# Shaping a nanobody against a TlpA family reductase

The target is a TlpA family protein disulfide reductase from Alkalicoccus, and the binder is a 116-residue nanobody.

Target sequence: MSMPAFELYDIEEKRKYSSEEFQGKPLIITFWVSWCPDCNRDLEAKKVFYEAMDSDRLNMVMIHVPGRESEKGAGLKHYRDNNFPFLSLQDNGQKTYDAYQCMTLPTTVVVDKNGGVEAKFHDKASIQDMMPAVARVMM

Starting nanobody: EVKLVESGGGLVQPGGSLRLSCAASGSAFRFLTMGWYRQTPGKQRDLVADITIGGTTNYGDSVKGRFTISRDNTKNTVYLQMNSLKPEDTAVYYCYGFDFRLNTYWGQGTQVTVSS

Co-folded model of the target and the binder:
Amino acid sequence: MSMPAFELYDIEEKRKYSSEEFQGKPLIITFWVSWCPDCNRDLEAKKVFYEAMDSDRLNMVMIHVPGRESEKGAGLKHYRDNNFPFLSLQDNGQKTYDAYQCMTLPTTVVVDKNGGVEAKFHDKASIQDMMPAVARVMM
Amino acid sequence: EVKLVESGGGLVQPGGSLRLSCAASGSAFRFLTMGWYRQTPGKQRDLVADITIGGTTNYGDSVKGRFTISRDNTKNTVYLQMNSLKPEDTAVYYCYGFDFRLNTYWGQGTQVTVSS
Repeated sequence: MSMPAFELYDIEEKRKYSSEEFQGKPLIITFWVSWCPDCNRDLEAKKVFYEAMDSDRLNMVMIHVPGRESEKGAGLKHYRDNNFPFLSLQDNGQKTYDAYQCMTLPTTVVVDKNGGVEAKFHDKASIQDMMPAVARVMM
Repeated sequence: EVKLVESGGGLVQPGGSLRLSCAASGSAFRFLTMGWYRQTPGKQRDLVADITIGGTTNYGDSVKGRFTISRDNTKNTVYLQMNSLKPEDTAVYYCYGFDFRLNTYWGQGTQVTVSS
């Protein structure tokens, strides 16, 4: 299954990014909102993982889902307050979230270098649960 | 540095069983995702099975229900129990380990041949 395409601004609205810009390397996408404790736990584990790995070999990106937020501006504030080392894009409402057929927050999607979806993980999966999928896309 | 050494391969009749072992050197074993790939001549390596640090397993479709992966952290060893073997299971079986730094470690491989 190929990853659904997107063209989204970053959460600070500085630049627009195309899904095609991430091809050529494996990619981990995390869909998130500011009020979600599971999102915060998941993203903190991913921050630790990201800081330990060689970022030249694997892309990690967040996609903020404003259509699931309860307060305007909460996503941007949360992103800034937490100093995440990876980029967050801003969904159009929840259109990209829906296109990826996400059922939970967070949802993690592991994508191979050719844009093929290797796996999707629900909100209760740990980073350790995701590592076999990461290994497969790195091989 | 991690070194992986496979053992337990050999010749077996169809319907038979084998157990592969992969022993890891070094202290990092319990922090690795571990697994097995196999390769037949002229083909890409196929996933056989993998196992997380916490023991969650995953299997390739062609071996599901016949093969069982397990790990023993006290012996720094991962196992592949192969039952109901078929001629199409003939391959070189490679053990692998994968860490959070994105390093992949491979063994040298062990030959499994299923033939009358």

Residues are numbered sequentially along each chain, without an antibody numbering scheme. All structures and binding outcomes here are predicted, not measured.

The starting design sits against a largely helical surface. From CDR3, Phe98 rests on the target's Val134, Ala135 and Met138, and Phe100 on its Phe49 and Met131. Leu102 nestles among the target's Phe49, Met53, Arg57, Leu58 and Met138, with a backbone hydrogen bond to Arg57.

The binder's Thr33 and Thr52 flank the target's Pro132, Ile53 meets its Gln128, and Asp50 forms a salt bridge with its Arg136. Tyr37, Tyr96 and Trp106 gather around the target's Met139.

Each variant is compared with the parent sequence, meaning the best design so far.

## The helical face around Pro132 and Arg136

T33W/D50W, compared with the parent sequence, produces much looser predicted binding. The variant cannot be placed reliably on the target. Two bulky rings replace a small CDR1 side chain beside the target's Pro132 and the CDR2 partner of its Arg136, so crowding and a lost charge pair are both plausible causes.

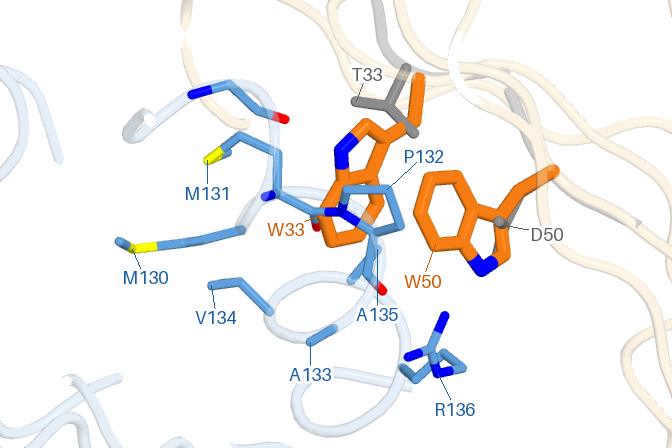
T33W/D50W overlaid on the parent's pose near the target's Pro132 and Arg136, with old side chains gray, new ones orange and target residues blue. Each close-up shows one of several predicted models, with close polar atoms joined by dashes; a bond that most other predictions lack is treated as absent in the text.

The T56S/F98Y change sharply decreases predicted affinity, leaving no dependable binding geometry. Thr56 in CDR2 only grazes the target's Asp129, and serine merely removes a methyl group. The likelier culprit is Tyr98, which would bring a hydroxyl to the nonpolar patch formed by the target's Val134, Ala135 and Met138.

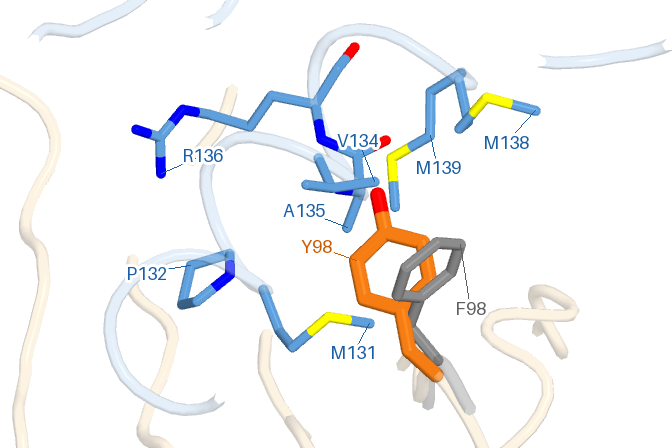
F98Y overlaid on the parent's pose beside the target's Val134, Ala135 and Met138.

The D50I/F100M variant is predicted to bind far less strongly than the parent sequence, and its position on the target is uncertain. Isoleucine cannot pair with the target's Arg136, while methionine replaces the ring against its Phe49 and Met131 with a flexible chain. Either could matter, though this is the second setback involving Asp50.

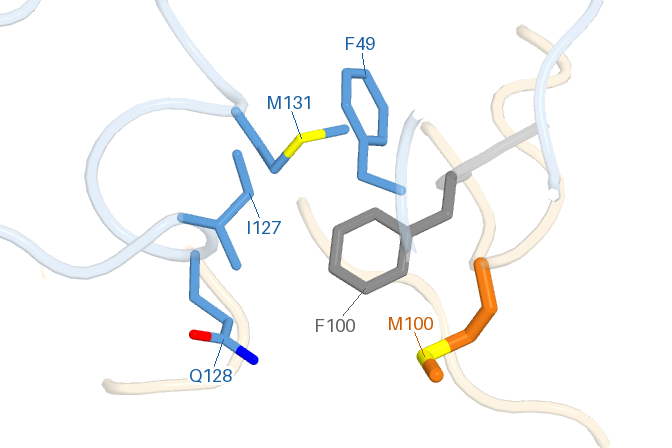
F100M overlaid on the parent's pose near the target's Phe49 and Met131.

## CDR3 and its neighbors

Set D50W/F98T/L102Y against the parent sequence, and the variant is predicted to bind much more weakly. No convincing complex emerges. It removes the salt bridge, shrinks the hydrophobic side chain at 98, and puts a larger ring where leucine fits between the target's Phe49, Met53 and Met138. The three effects cannot be separated.

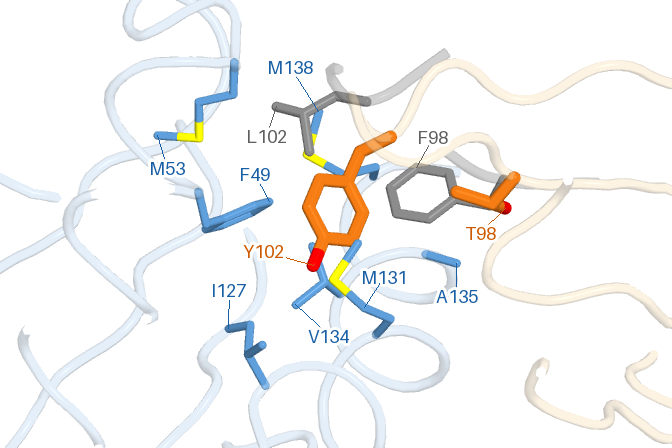
F98T and L102Y overlaid on the parent's pose among the target's Phe49, Met53, Val134 and Met138.

N58E/D99P/R101K likely makes a far looser binder, with no reliable predicted placement. The old contacts explain little: Asn58 brushes the target's Arg136, Asp99 has no steady partner, and Arg101 skims its Ala52, Met53, Asp54 and Arg57. Proline restricts the backbone and may reshape CDR3.

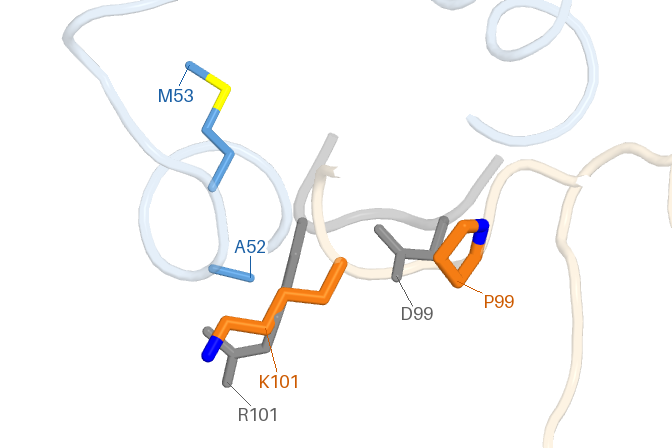
D99P and R101K overlaid on the parent's pose near the target's Ala52 and Met53.

With T52A/F100L installed, the nanobody is predicted to be a superior binder. Its Ala52 still lies against the target's Pro132, and Leu100 keeps the contact with Met131 while giving up Phe49. The framework's Leu47 now reaches the target's Arg136. Smaller side chains may let the surfaces settle together, although neither mutation is tested alone. This variant becomes the parent sequence.

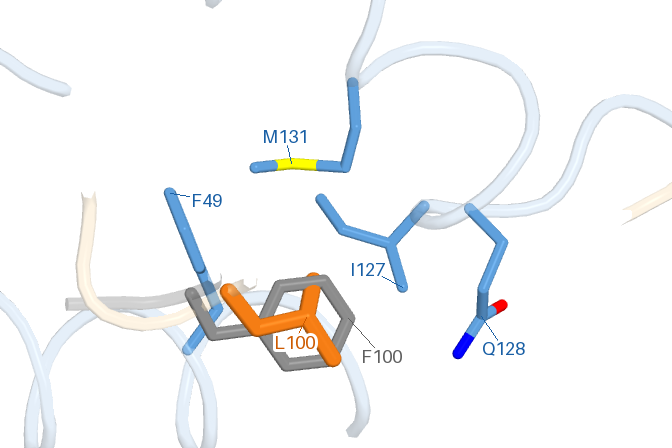
F100L beside the target's Phe49, Ile127, Gln128 and Met131.

D99E/L100E produces much looser modelled binding than the new parent sequence, with no well-defined complex. Position 99 had no steady contact and keeps its charge. Glu100, however, would place a carboxylate where leucine covers the target's Met131, and stripping water from a charge is costly on a nonpolar surface.

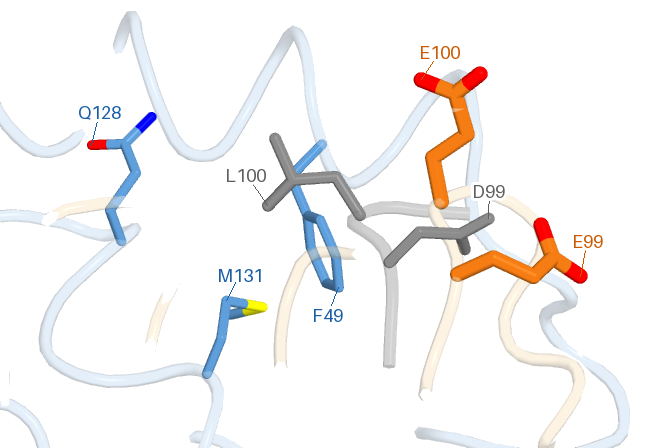
D99E/L100E near the target's Phe49, Gln128 and Met131.

## CDR1 and the residues around Met131

The T33A/T56S/N103D change leaves predicted affinity about the same. Ala33 touches the target's Met131 as well as Pro132, and Leu100 reaches its Phe49. Ser56 still only grazes the target's Asp129, while Asp103 in CDR3, previously an asparagine with no steady partner, just brushes its Arg57. These mutations are not kept, but tolerance of Ser56 strengthens the suspicion against Tyr98.

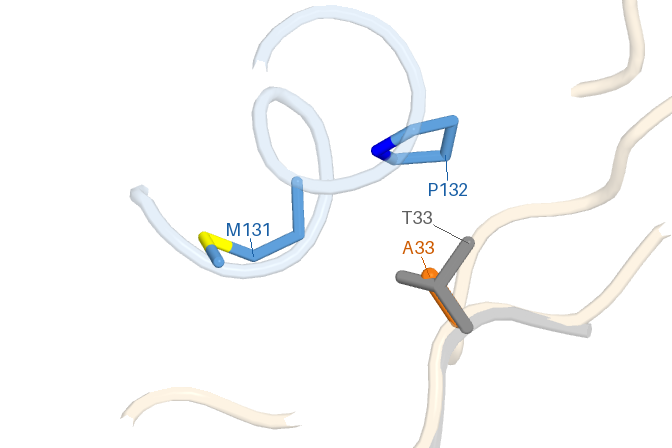
T33A beside the target's Met131 and Pro132.

The T33V/L100F variant seems, by prediction, to bind about as strongly as the parent sequence, which stays in place. Val33 adds the target's Met131 to the Pro132 contact, and the restored Phe100 spans its Phe49, Ile127 and Met131. Broader contact does not guarantee a gain. Both leucine and phenylalanine appear workable at 100, so the earlier improvement may owe something to Ala52.

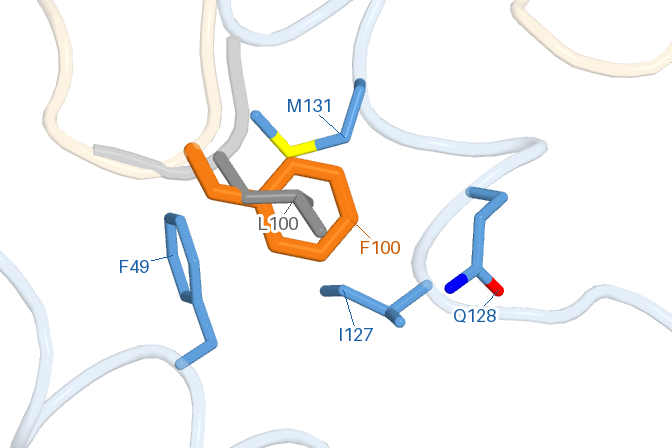
L100F among the target's Phe49, Ile127, Gln128 and Met131.

Next, N58E/F98I versus the parent sequence: the variant is predicted to bind far more weakly. Its docking is again unresolved. Isoleucine is hydrophobic, but its branched shape may not cover the target's Val134, Ala135 and Met138 as a flat ring does. Glu58 might seem a good match for the target's Arg136, yet both variants carrying it fare poorly, so it remains a suspect too.

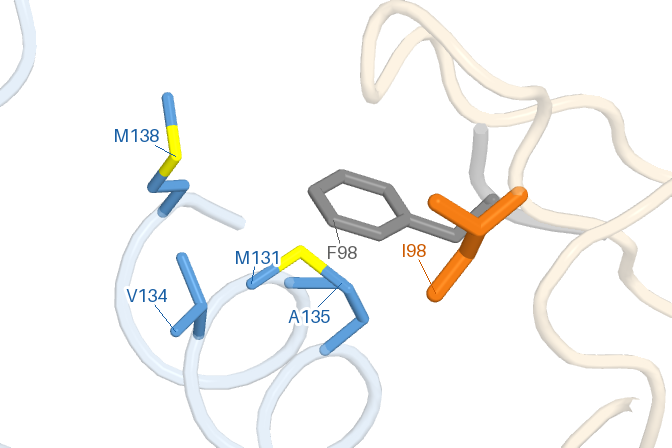
F98I beside the target's Met131, Val134, Ala135 and Met138.

## The CDR2 edge and the polar rim

T33A/T56S/N58T likely makes a tighter binder, according to the prediction. Thr58 rests against the target's Arg136, which asparagine only brushed. Ala33 touches the target's Met131 and Pro132, and Ser56 stays marginal at Asp129. Tyr96 also gains the target's Ala135, and Leu100 its Phe49.

The earlier variant with N103D in place of N58T merely tied, which points to Thr58, perhaps through its methyl group lying along the arginine side chain. All three mutations carry forward.

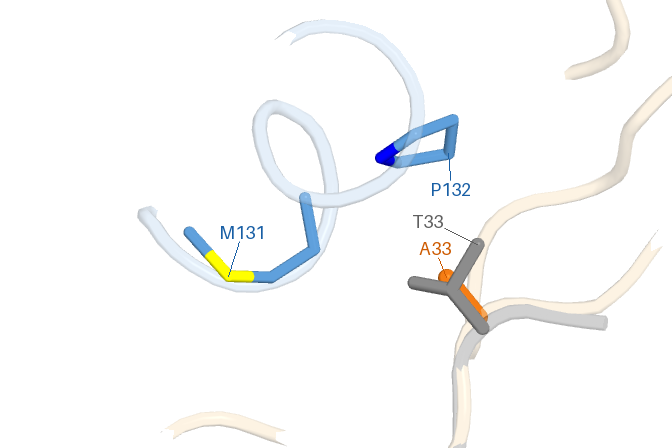
T33A next to the target's Met131 and Pro132.

With A28T/G54S/N103D installed, the design is expected to be a superior binder, and it becomes the parent sequence. Two positions that had no steady partner now make polar contacts: Ser54 donates or accepts a hydrogen bond at the target's Asp129, and Asp103 forms a salt bridge with its Arg57. Position 28 in CDR1 remains without steady contact.

Packing shifts too. The binder's Ala33, Phe98 and Leu100 release the target's Met131, and Leu32 takes it up. Ser56 settles against the target's Asp129, and Leu100 against the target's Ala52. The polar pairs plausibly drive the gain, but Asp103 accompanied a tie earlier, so its value may depend on its surroundings.

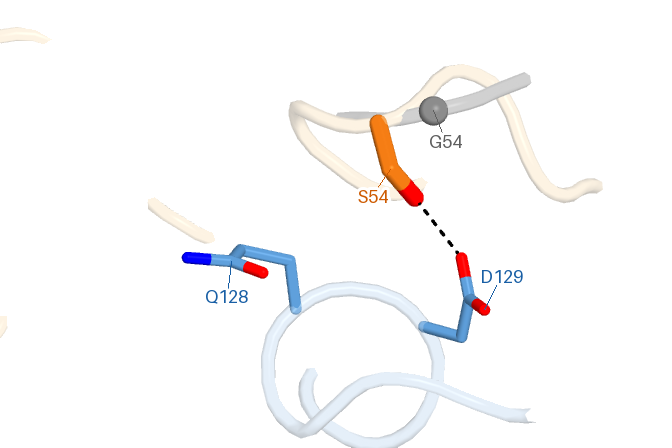
G54S beside the target's Gln128 and Asp129.

A33T/S54G/T58N, which restores three starting residues, produces much looser predicted binding. Gly54 loses the hydrogen bond to the target's Asp129 and only skims Gln128, while Asn58 slips back to a light touch on Arg136. The binder's Leu47, Asp50 and Tyr96 also lose packing against the target's Arg136, Pro132 and Ala135, respectively.

Thr33 keeps the Pro132 contact and hydrogen bonds to the target's Met131 backbone, and Ser56 bonds to its Asp129. These new bonds apparently cannot offset the losses.

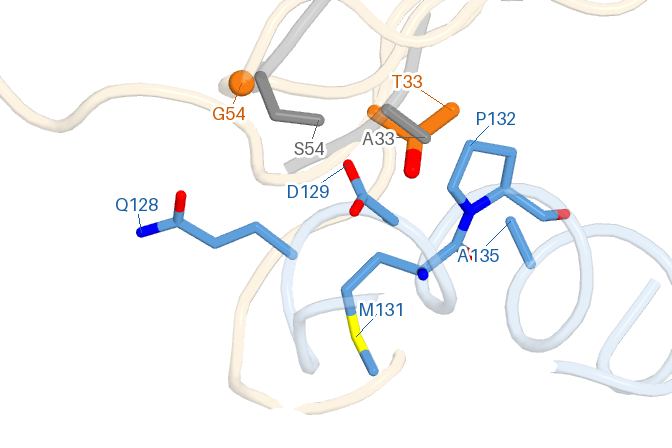
A33T and S54G near the target's Gln128, Asp129, Met131 and Pro132.

## The interface from Asp129 to Met139

The S54R/Y96R/F98Y change greatly decreases predicted affinity, and the complex loses definition. Arginine could in principle pair with the target's Asp129, but it is far longer than the serine that bonds there. Arg96 brings charge to the target's nonpolar Ala135 and Met139, and Tyr98 again adds a hydroxyl by its Val134 and Met138. Any of these could contribute.

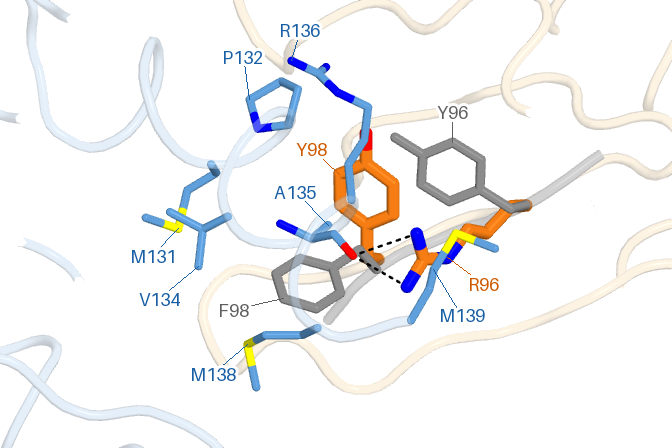
Y96R and F98Y near the target's Val134, Ala135, Met138 and Met139.

The A33R/S54P/L102G variant is modelled as binding far less strongly than the parent sequence, with no trustworthy arrangement on the target. Arginine probably crowds the target's Pro132, and proline lacks the hydroxyl that bonds to its Asp129. Glycine removes the side chain that fills the space among the target's Phe49, Met53, Leu58 and Met138, and may loosen the backbone that bonds to Arg57.

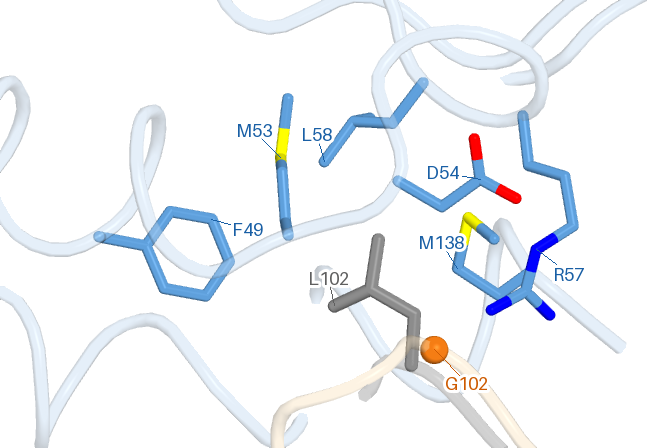
L102G overlaid on the parent's pose among the target's Phe49, Met53, Arg57, Leu58 and Met138.

## What this target asks of a binder

The best design overall carries A28T/T33A/T52A/G54S/T56S/N58T/F100L/N103D. It is predicted to bind far better than the start, with a confidently modelled interface.

Final nanobody: EVKLVESGGGLVQPGGSLRLSCAASGSTFRFLAMGWYRQTPGKQRDLVADIAISGSTTYGDSVKGRFTISRDNTKNTVYLQMNSLKPEDTAVYYCYGFDLRLDTYWGQGTQVTVSS

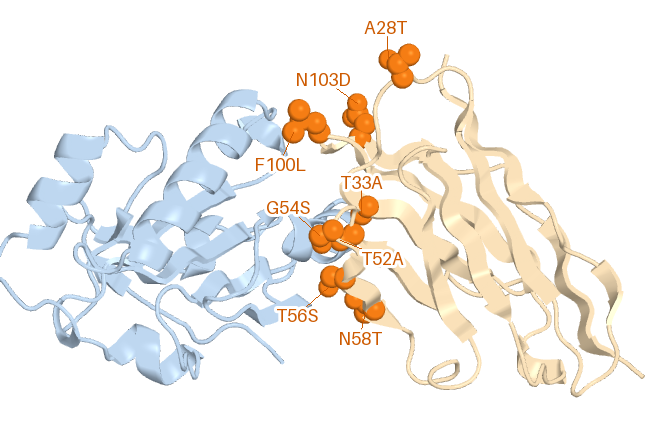
The final complex, with the target pale blue, the binder pale orange and side chains that differ from the start as orange spheres.

The predictions favor a hydrophobic core: Phe98 on the target's Val134, Ala135 and Met138, Leu102 by its Phe49 and Met53, and Tyr37, Tyr96 and Trp106 around its Met139. Leucine or phenylalanine suits position 100. Small side chains at binder positions 33 and 52 fit beside the target's Pro132.

Around that core, they favor short, well-placed polar residues. Asp50 pairs with the target's Arg136, supported by packing from Leu47 and Thr58. Ser54 bonds to the target's Asp129, and Asp103 pairs with its Arg57.

They disfavor variants that replace Asp50, Phe98 or Leu102, add bulk at 33, put charge at 96 or 100, or introduce proline at 54 or 99. Since these mutations always come in combination, each individual warning is an inference.